# Substitutions in a nanobody against a plasmid stabilization protein

The target is a plasmid stabilization protein from Bacillales.

Target sequence: MKSDRYKVLWTTYARVALARMKKYKVDPMNVFRRSNSVLADDPKYKADGVSDFPGFEFNGYYWVLIGNIIIIYRIDEELHEVHVDACYFANTGMSHYVFWGIDPDEE

Starting nanobody, numbered sequentially rather than by an antibody scheme: QVQLVESGGGLVQAGGSLRLSCAASGITVSLYSMAWYRQDPGKQRALVARIHTDGSTRYDDSVKGRFTISRDNAKNTVHLQMNSLKPEDTAVYYCNAISDTYFNLYWGQGTQVTVSS

The predicted pose of the binder on its target:
Amino acid sequence: MKSDRYKVLWTTYARVALARMKKYKVDPMNVFRRSNSVLADDPKYKADGVSDFPGFEFNGYYWVLIGNIIIIYRIDEELHEVHVDACYFANTGMSHYVFWGIDPDEE
Amino acid sequence: QVQLVESGGGLVQAGGSLRLSCAASGITVSLYSMAWYRQDPGKQRALVARIHTDGSTRYDDSVKGRFTISRDNAKNTVHLQMNSLKPEDTAVYYCNAISDTYFNLYWGQGTQVTVSS
Repeated sequence: MKSDRYKVLWTTYARVALARMKKYKVDPMNVFRRSNSVLADDPKYKADGVSDFPGFEFNGYYWVLIGNIIIIYRIDEELHEVHVDACYFANTGMSHYVFWGIDPDEE
Repeated sequence: QVQLVESGGGLVQAGGSLRLSCAASGITVSLYSMAWYRQDPGKQRALVARIHTDGSTRYDDSVKGRFTISRDNAKNTVHLQMNSLKPEDTAVYYCNAISDTYFNLYWGQGTQVTVSS
């Protein structure tokens, strides 16, 4: 017996990434709950975009902005599941290298 | 420097209309996913409407059919036409820009919308 809501599943990688954002004064549990609530219902419509830029390992994934956090996900329509595979703090200017962990010489 | 400056908020009676404007500088609005968010006292910001770079739109269920987001590329502005306003639409409204590439994120300072019953 299936719900009409999607089951939202987080990888260990994504959960650890979210928990680490506590150092940026983010409440990880609040973001987790809000993300699950948003993505459980019509996750394709809820997407804020599809990532596509050089060197990004999650290109082609849907993403949604929750606060200042980017939640990266894919949808398995056959299983009625949303898979959250990563999350990132959005690039807000001078803090880009700190929050993204990107080397200053990489773009 | 990137700036998003909201205007057009104010006090309006229930059933009335407002048009919010977001003037952008330092970015080209056609290259960004542009949105309006609202924040109620004591709550997190919530998406109201988004216009994607391809022109497709997304609306919160509570505003579908009443609000319309649009983009004017020539004036580098984004608008939220708010019709059939209800007291529960009362909030601070924020302009938001985020890119599909590198997730560059910008917020405006907000404009108050107050709908009296």

All structures and binding changes here come from a computer model's assessment of each variant's interface, and none is measured.

## CDR1 and the base of CDR3

Q: Round 1 applies T28N+I98V to the starting nanobody. T28 in CDR1 has no consistent contact with the target, while I98 in CDR3 rests against target W63 and L65. What does the pair do?

A: The modelled interface improves, and this variant becomes the parent sequence, the design on which further substitutions are made. N28 also lacks a consistent contact, and V98 keeps target W63 but loses L65. Elsewhere, binder S33 gains a hydrogen bond to the backbone of target D48, and binder D100 settles against target V50 and bonds to its backbone. The smaller valine may let these neighbours sit closer, although neither substitution is tested alone.

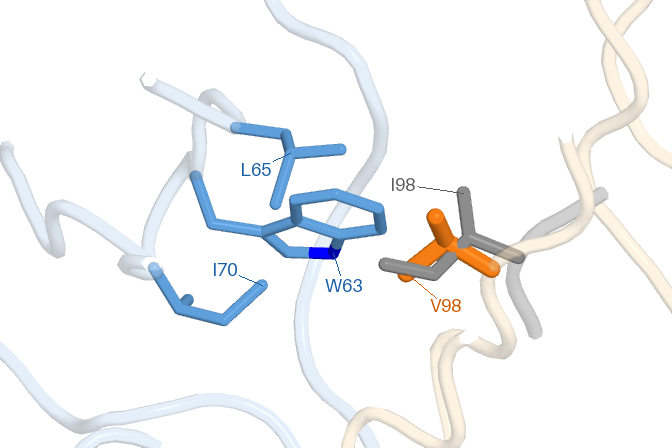
I98V beside target W63, L65 and I70, with the old side chain in gray, the new one in orange and target residues in blue. The close-ups each come from a single predicted structure, whose polar contacts are dashed; a bond that most other predictions lack is treated as absent in the text.

Q: Round 2 makes Y32V in CDR1, where the tyrosine only grazes target D105. How does valine compare?

A: The variant is far less likely to bind, by the model, and the parent sequence stays. No reliable complex emerges. The faint contact does not explain so large a loss; perhaps the ring supports the shape of the binder's own loops.

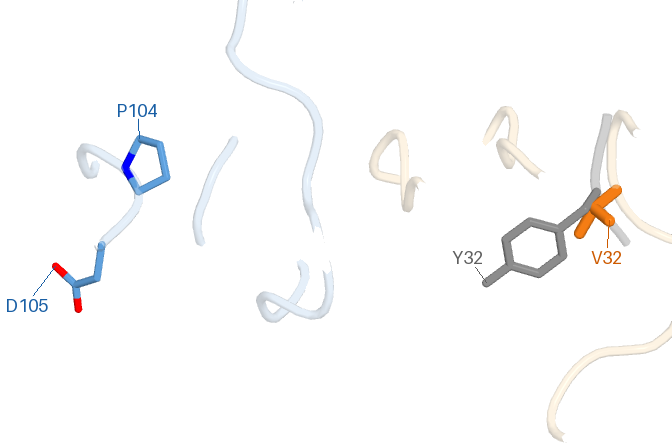
Y32V with target P104 and D105.

## CDR2 and the middle of CDR3

Q: Round 3 tries R58L+N104D. In CDR2, R58 lies against target Y45 and K46, hydrogen-bonds to the K46 backbone and forms a salt bridge with D48, though it sits near K46's like charge. In CDR3, N104 touches target P104. What follows?

A: The pair is predicted to diminish binding sharply and is dropped. The model cannot place the nanobody with confidence. One substitution removes a positive charge and the other adds a negative one, and this round cannot separate their effects.

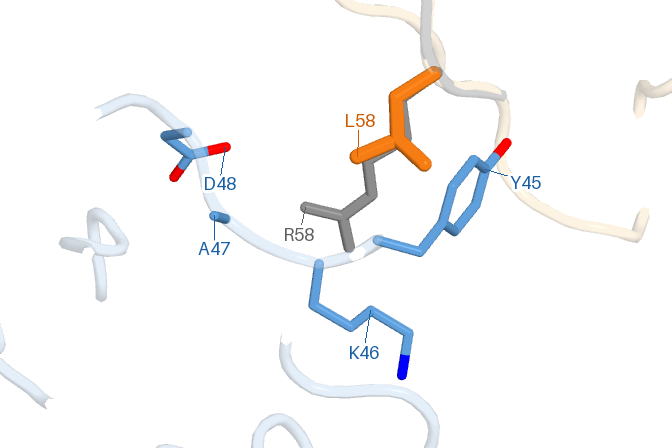
R58L laid onto the parent sequence's pose, with target Y45, K46, A47 and D48.

Q: Round 4 makes R58L alone, replacing the arginine that meets target Y45, K46 and D48. How does it fare?

A: It is predicted to be very harmful, with no dependable pose, so R58 stays. Leucine avoids the like charge of target K46 but can supply neither the salt bridge nor the side-chain hydrogen bond. Those polar interactions probably outweigh any repulsion.

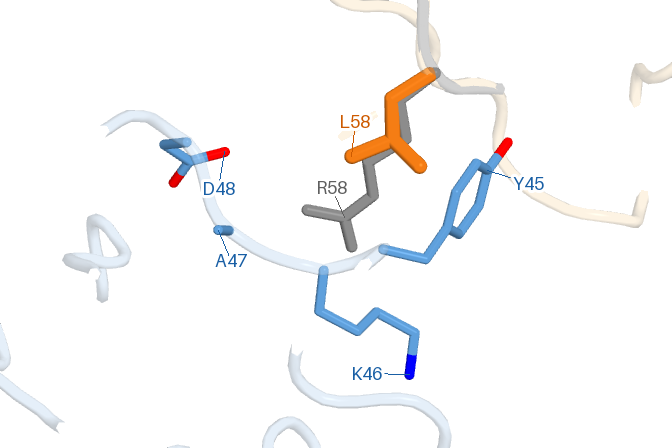
R58L alone, overlaid on the parent sequence's pose near target Y45, K46, A47 and D48.

Q: Round 5 combines H52R+D100L. H52 in CDR2 bonds to the backbone of target A47 and touches D48. D100 in CDR3 lies against target V50 and hydrogen-bonds to its backbone and to W63. What is the effect?

A: The modelled interface deteriorates, and the pair is not kept. The nanobody shifts: R52 retains the histidine's contacts and adds a bond to the target Y45 backbone, while L100 sits among target S51, F53, W63, I70 and I72. Binder K64 also reaches target Y45. However, binder T101 loses its bond to the target D52 backbone, and binder Y102 leaves target F53 and W100. The disturbance of CDR3 may cost more than the new contacts repay, but this round alone cannot assign the blame.

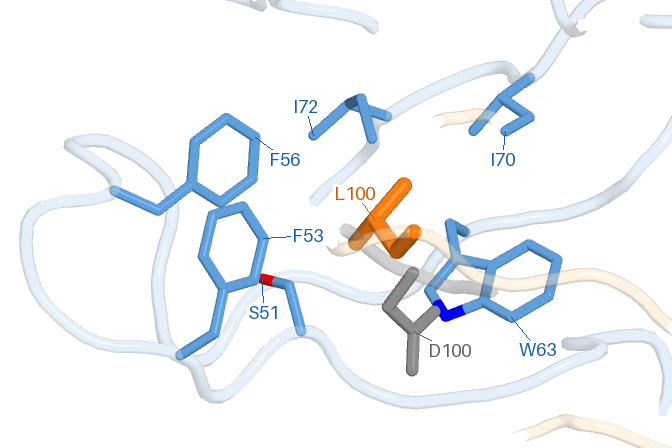
D100L with target S51, F53, F56, W63, I70 and I72, the old binder laid onto the new pose.

Q: Round 6 brings R58L+T101P. R58 engages target Y45, K46 and D48, while T101 in CDR3 bonds to the target D52 backbone and touches F53. How does the model respond?

A: It makes the variant much less likely to bind and finds no trustworthy arrangement. Proline removes a hydroxyl and constrains the backbone, but R58L is damaging enough alone that T101P cannot be judged. Neither is carried forward.

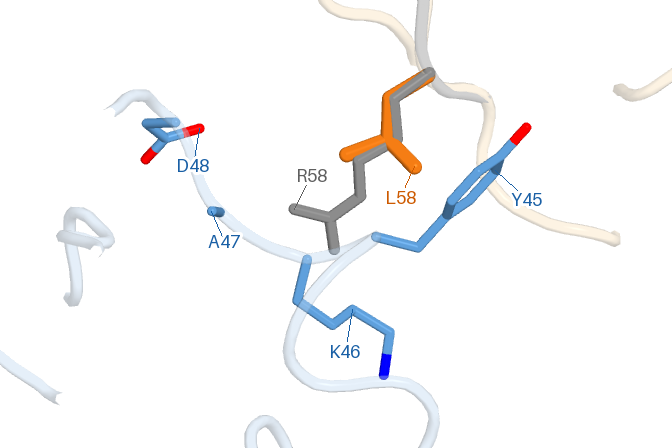
R58L near target Y45, K46, A47 and D48.

Q: Round 7 isolates N104D, at the CDR3 position touching target P104. What comes of exchanging an amide for an acid of similar size?

A: Predicted binding diminishes greatly, no convincing pose remains, and N104 is retained. Target P104 lies in an acidic tail, between D103 and D105, so charge repulsion is a plausible cause. Both substitutions from round 3 are therefore predicted to be harmful individually.

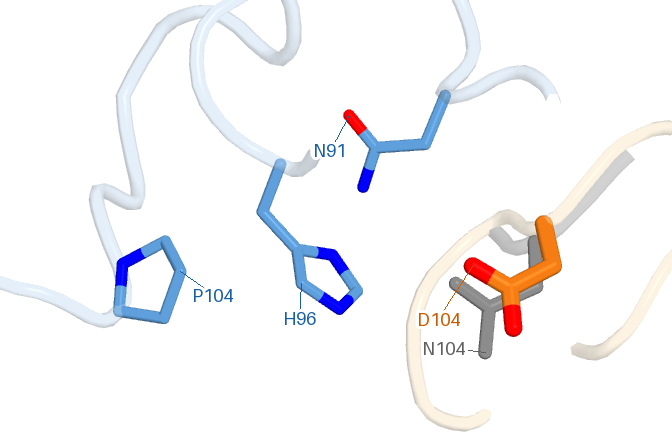
N104D with target N91, H96 and P104.

Q: Round 8 pairs R58L+D100L, replacing the arginine that bridges to target D48 and the aspartate that bonds to target V50 and W63. What do two leucines do?

A: Together they are predicted to be highly harmful, and the parent sequence stands. The model settles on no clear binding mode. Lost polar bonds are a likely reason, though R58L alone could account for the result.

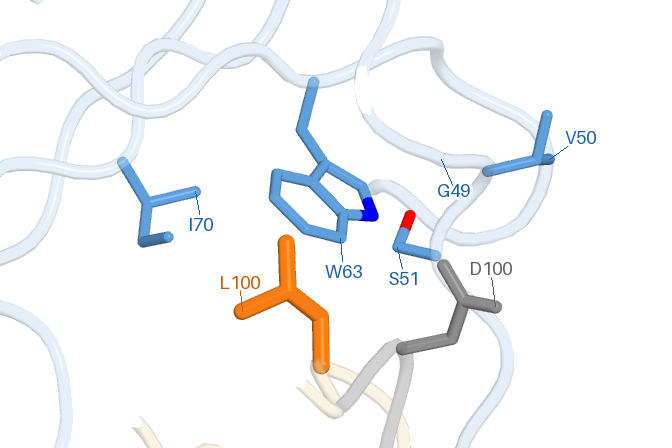
D100L placed on the parent sequence's pose, with target G49, V50, S51, W63 and I70.

## The target's aromatic patch and its D48 region

Q: Round 9 introduces Y102E in CDR3, where the tyrosine nestles against target F53, W100 and I102. How does glutamate do there?

A: By the model, this nanobody is far less likely to bind, and it is set aside. Its placement is uncertain. All three target partners are hydrophobic, so they probably favor a broad ring over a charged group that is costly to remove from water.

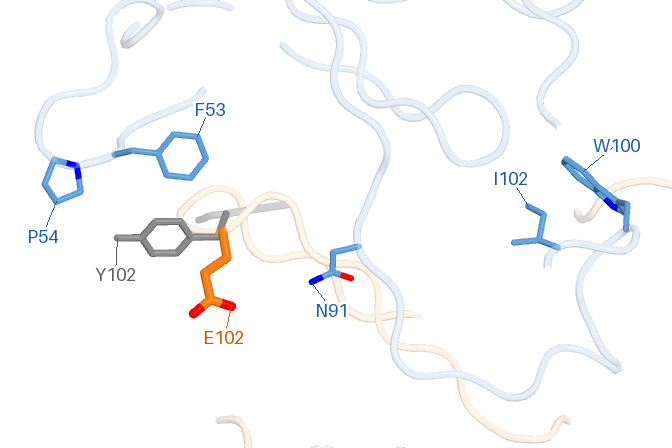
Y102E with target F53, P54, N91, W100 and I102.

Q: Round 10 tests T101S+Y102L. T101 contacts target D52 and F53, and Y102 meets target F53, W100 and I102. What happens with these smaller side chains?

A: The modelled interface deteriorates severely, leaving no credible pose, and both substitutions are discarded. Serine keeps a hydroxyl and leucine is hydrophobic, which suggests that shape matters around target F53 as well as general chemistry. Either change could be responsible.

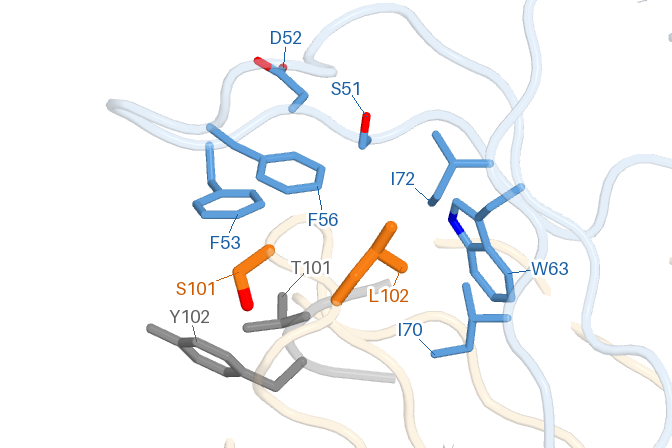
T101S+Y102L with target S51, D52, F53, F56, W63, I70 and I72.

Q: Round 11 makes R50Y+R58K in CDR2. Both arginines form salt bridges with target D48, and R58 also contacts target Y45 and K46. What is the outcome?

A: A large loss of binding is predicted, with no well-defined complex, so both arginines stay. Tyrosine has no charge to offer target D48, and lysine keeps the charge without arginine's flat array of hydrogen-bond donors. Either may weaken the grip on this region.

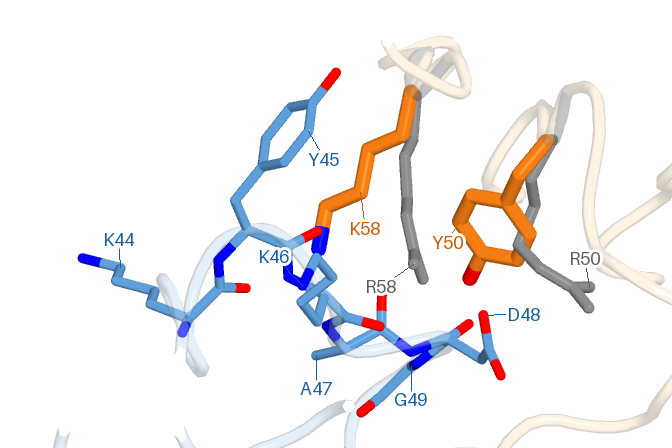
R50Y+R58K laid onto the parent sequence's pose, beside target K44 through G49.

Q: Round 12 puts Y102K+Y106P into CDR3. Y102 lies on target F53, W100 and I102, whereas Y106 only brushes target G93. How does this pair compare?

A: It is predicted to be strongly harmful and is not adopted. The model offers no reliable contacts to inspect. Lysine may suit the hydrophobic patch poorly, and proline may distort the end of the loop, but their shares are unknown.

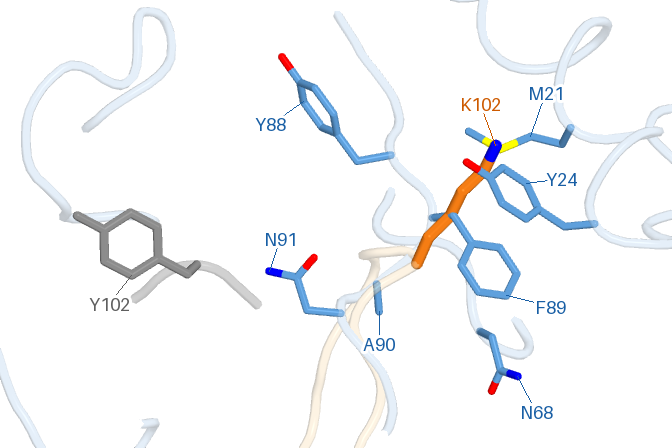
Y102K overlaid on the parent sequence's pose, with target M21, Y24, N68 and Y88 through N91.

## Contacts across the three loops

Q: Round 13 tries L31Q+D100E. L31 in CDR1 has no regular target partner, and D100 hydrogen-bonds to target W63 and the V50 backbone. What results?

A: The variant is much less likely to bind, by the model, and lacks a secure pose. The parent sequence is unchanged. Glutamate preserves the charge, but its extra length may misplace the hydrogen bonds. An effect of L31Q on loop shape is also possible.

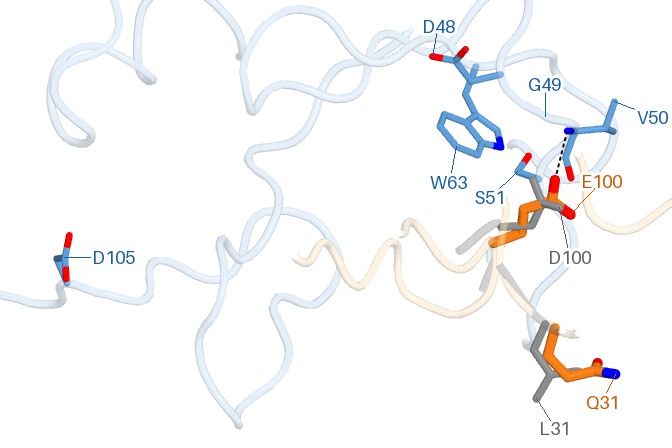
L31Q+D100E with target D48 through S51, W63 and D105.

Q: Round 14 makes R58D, reversing the charge of a side chain close to both target K46 and target D48. Which way does the prediction move?

A: Predicted binding diminishes steeply, the pose becomes uncertain, and R58 remains. Aspartate could in principle attract target K46, but it is short and would be expected to repel D48. As with leucine, losing arginine's salt bridge and reach is the likely problem.

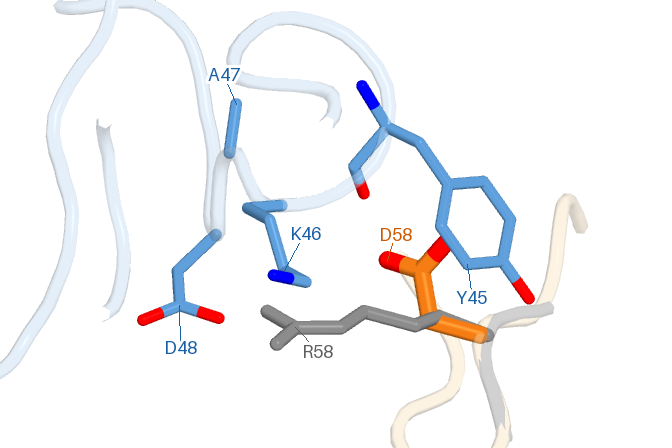
R58D set onto the parent sequence's pose, with target Y45, K46, A47 and D48.

Q: Round 15 combines I27L+F103L. I27 in CDR1 skims target D105. F103 in CDR3 sits among target S51, F53, F56, W63, I70 and I72, and its backbone bonds to that of target N91. What do these hydrophobic exchanges do?

A: The modelled interface deteriorates drastically, with no dependable placement, and the pair is rejected. Leucine probably fills the largely hydrophobic pocket less well than phenylalanine, although a contribution from I27L cannot be excluded.

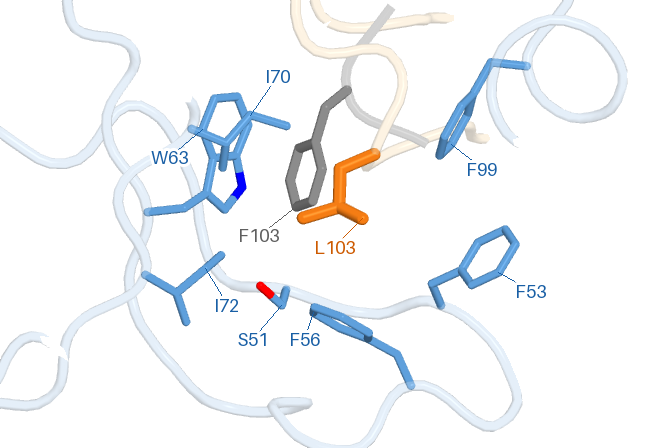
F103L with target S51, F53, F56, W63, I70, I72 and F99.

## Along the target from Y45 to D52

Q: Round 16 makes H52R alone, at the CDR2 histidine that bonds to the target A47 backbone and touches D48. How does it fare?

A: It is predicted to boost binding greatly, and the variant becomes the new parent sequence. R52 bonds to the backbones of both target Y45 and A47 while still touching D48. Binder framework residue Q44 gains a hydrogen bond to target N30, and binder L105 loses contact with target L65. Arginine's reach and positive charge probably suit the backbone oxygens and nearby acid. This points to D100L as the liability in round 5.

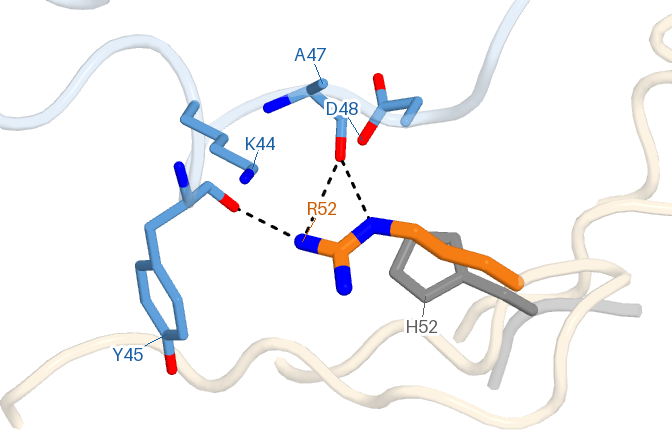
H52R with target K44, Y45, A47 and D48.

Q: Round 17 applies D100Y. In the new parent sequence, D100 lies against target V50, bonds to its backbone and to W63, and shares a backbone-to-backbone bond with target D52. What does a ring do here?

A: It is predicted to be very harmful, so D100 stays. Y100 leans on target G49 and W63 without the aspartate's hydrogen bonds, and binder T101 loses its bond to the target D52 backbone. As with leucine, added packing seems a poor trade for a short polar side chain that positions the loop.

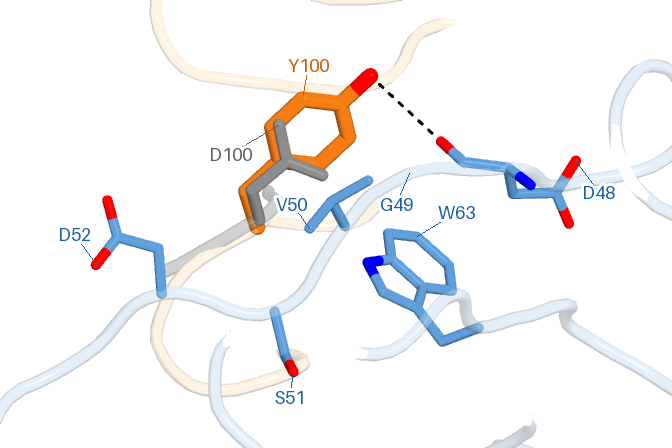
D100Y with target D48 through D52 and W63.

Q: Round 18 tests R50Y alone, where the CDR2 arginine rests against target D48 and forms a salt bridge with it. What is the effect?

A: The nanobody is far less likely to bind, by the model, and the substitution is dropped. It adopts a different pose, with Y50 against target R33. The salt bridge probably helps set the orientation of the whole binder.

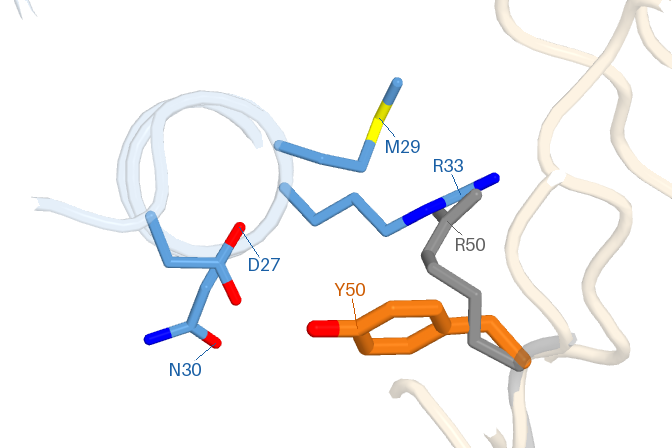
R50Y with target D27, M29, N30 and R33, the old binder laid onto the new pose.

## The whole interface

The best design carries T28N+H52R+I98V and is far more likely to bind than the starting nanobody, by the model, which is confident about its interface.

Final sequence: QVQLVESGGGLVQAGGSLRLSCAASGINVSLYSMAWYRQDPGKQRALVARIRTDGSTRYDDSVKGRFTISRDNAKNTVHLQMNSLKPEDTAVYYCNAVSDTYFNLYWGQGTQVTVSS

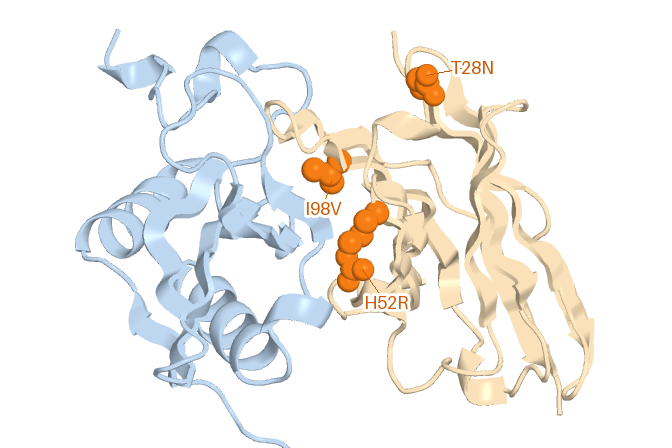
The final complex, with the target in pale blue, the binder in pale orange and side chains that differ from the start as orange spheres.

The predictions favor arginines at binder positions 50, 52 and 58, facing the target stretch from Y45 to D48. R50 and R58 form salt bridges with target D48, while R52 and R58 bond to the neighbouring target backbone.

In CDR3, they favor a short hydrogen-bonding aspartate at 100, tyrosine at 102 against target F53 and W100, and neutral asparagine at 104, which bonds to target N91 in the final model. Binder F103 fills the pocket around target F56, W63, I70 and I72. The evidence for that ring, and for V98 and T101, comes only from contacts and paired substitutions.

The predictions argue against removing or reversing the positive charges in CDR2, enlarging position 100, and placing acids at 102 or 104. They also favor keeping binder Y32, even though it has so little contact with the target.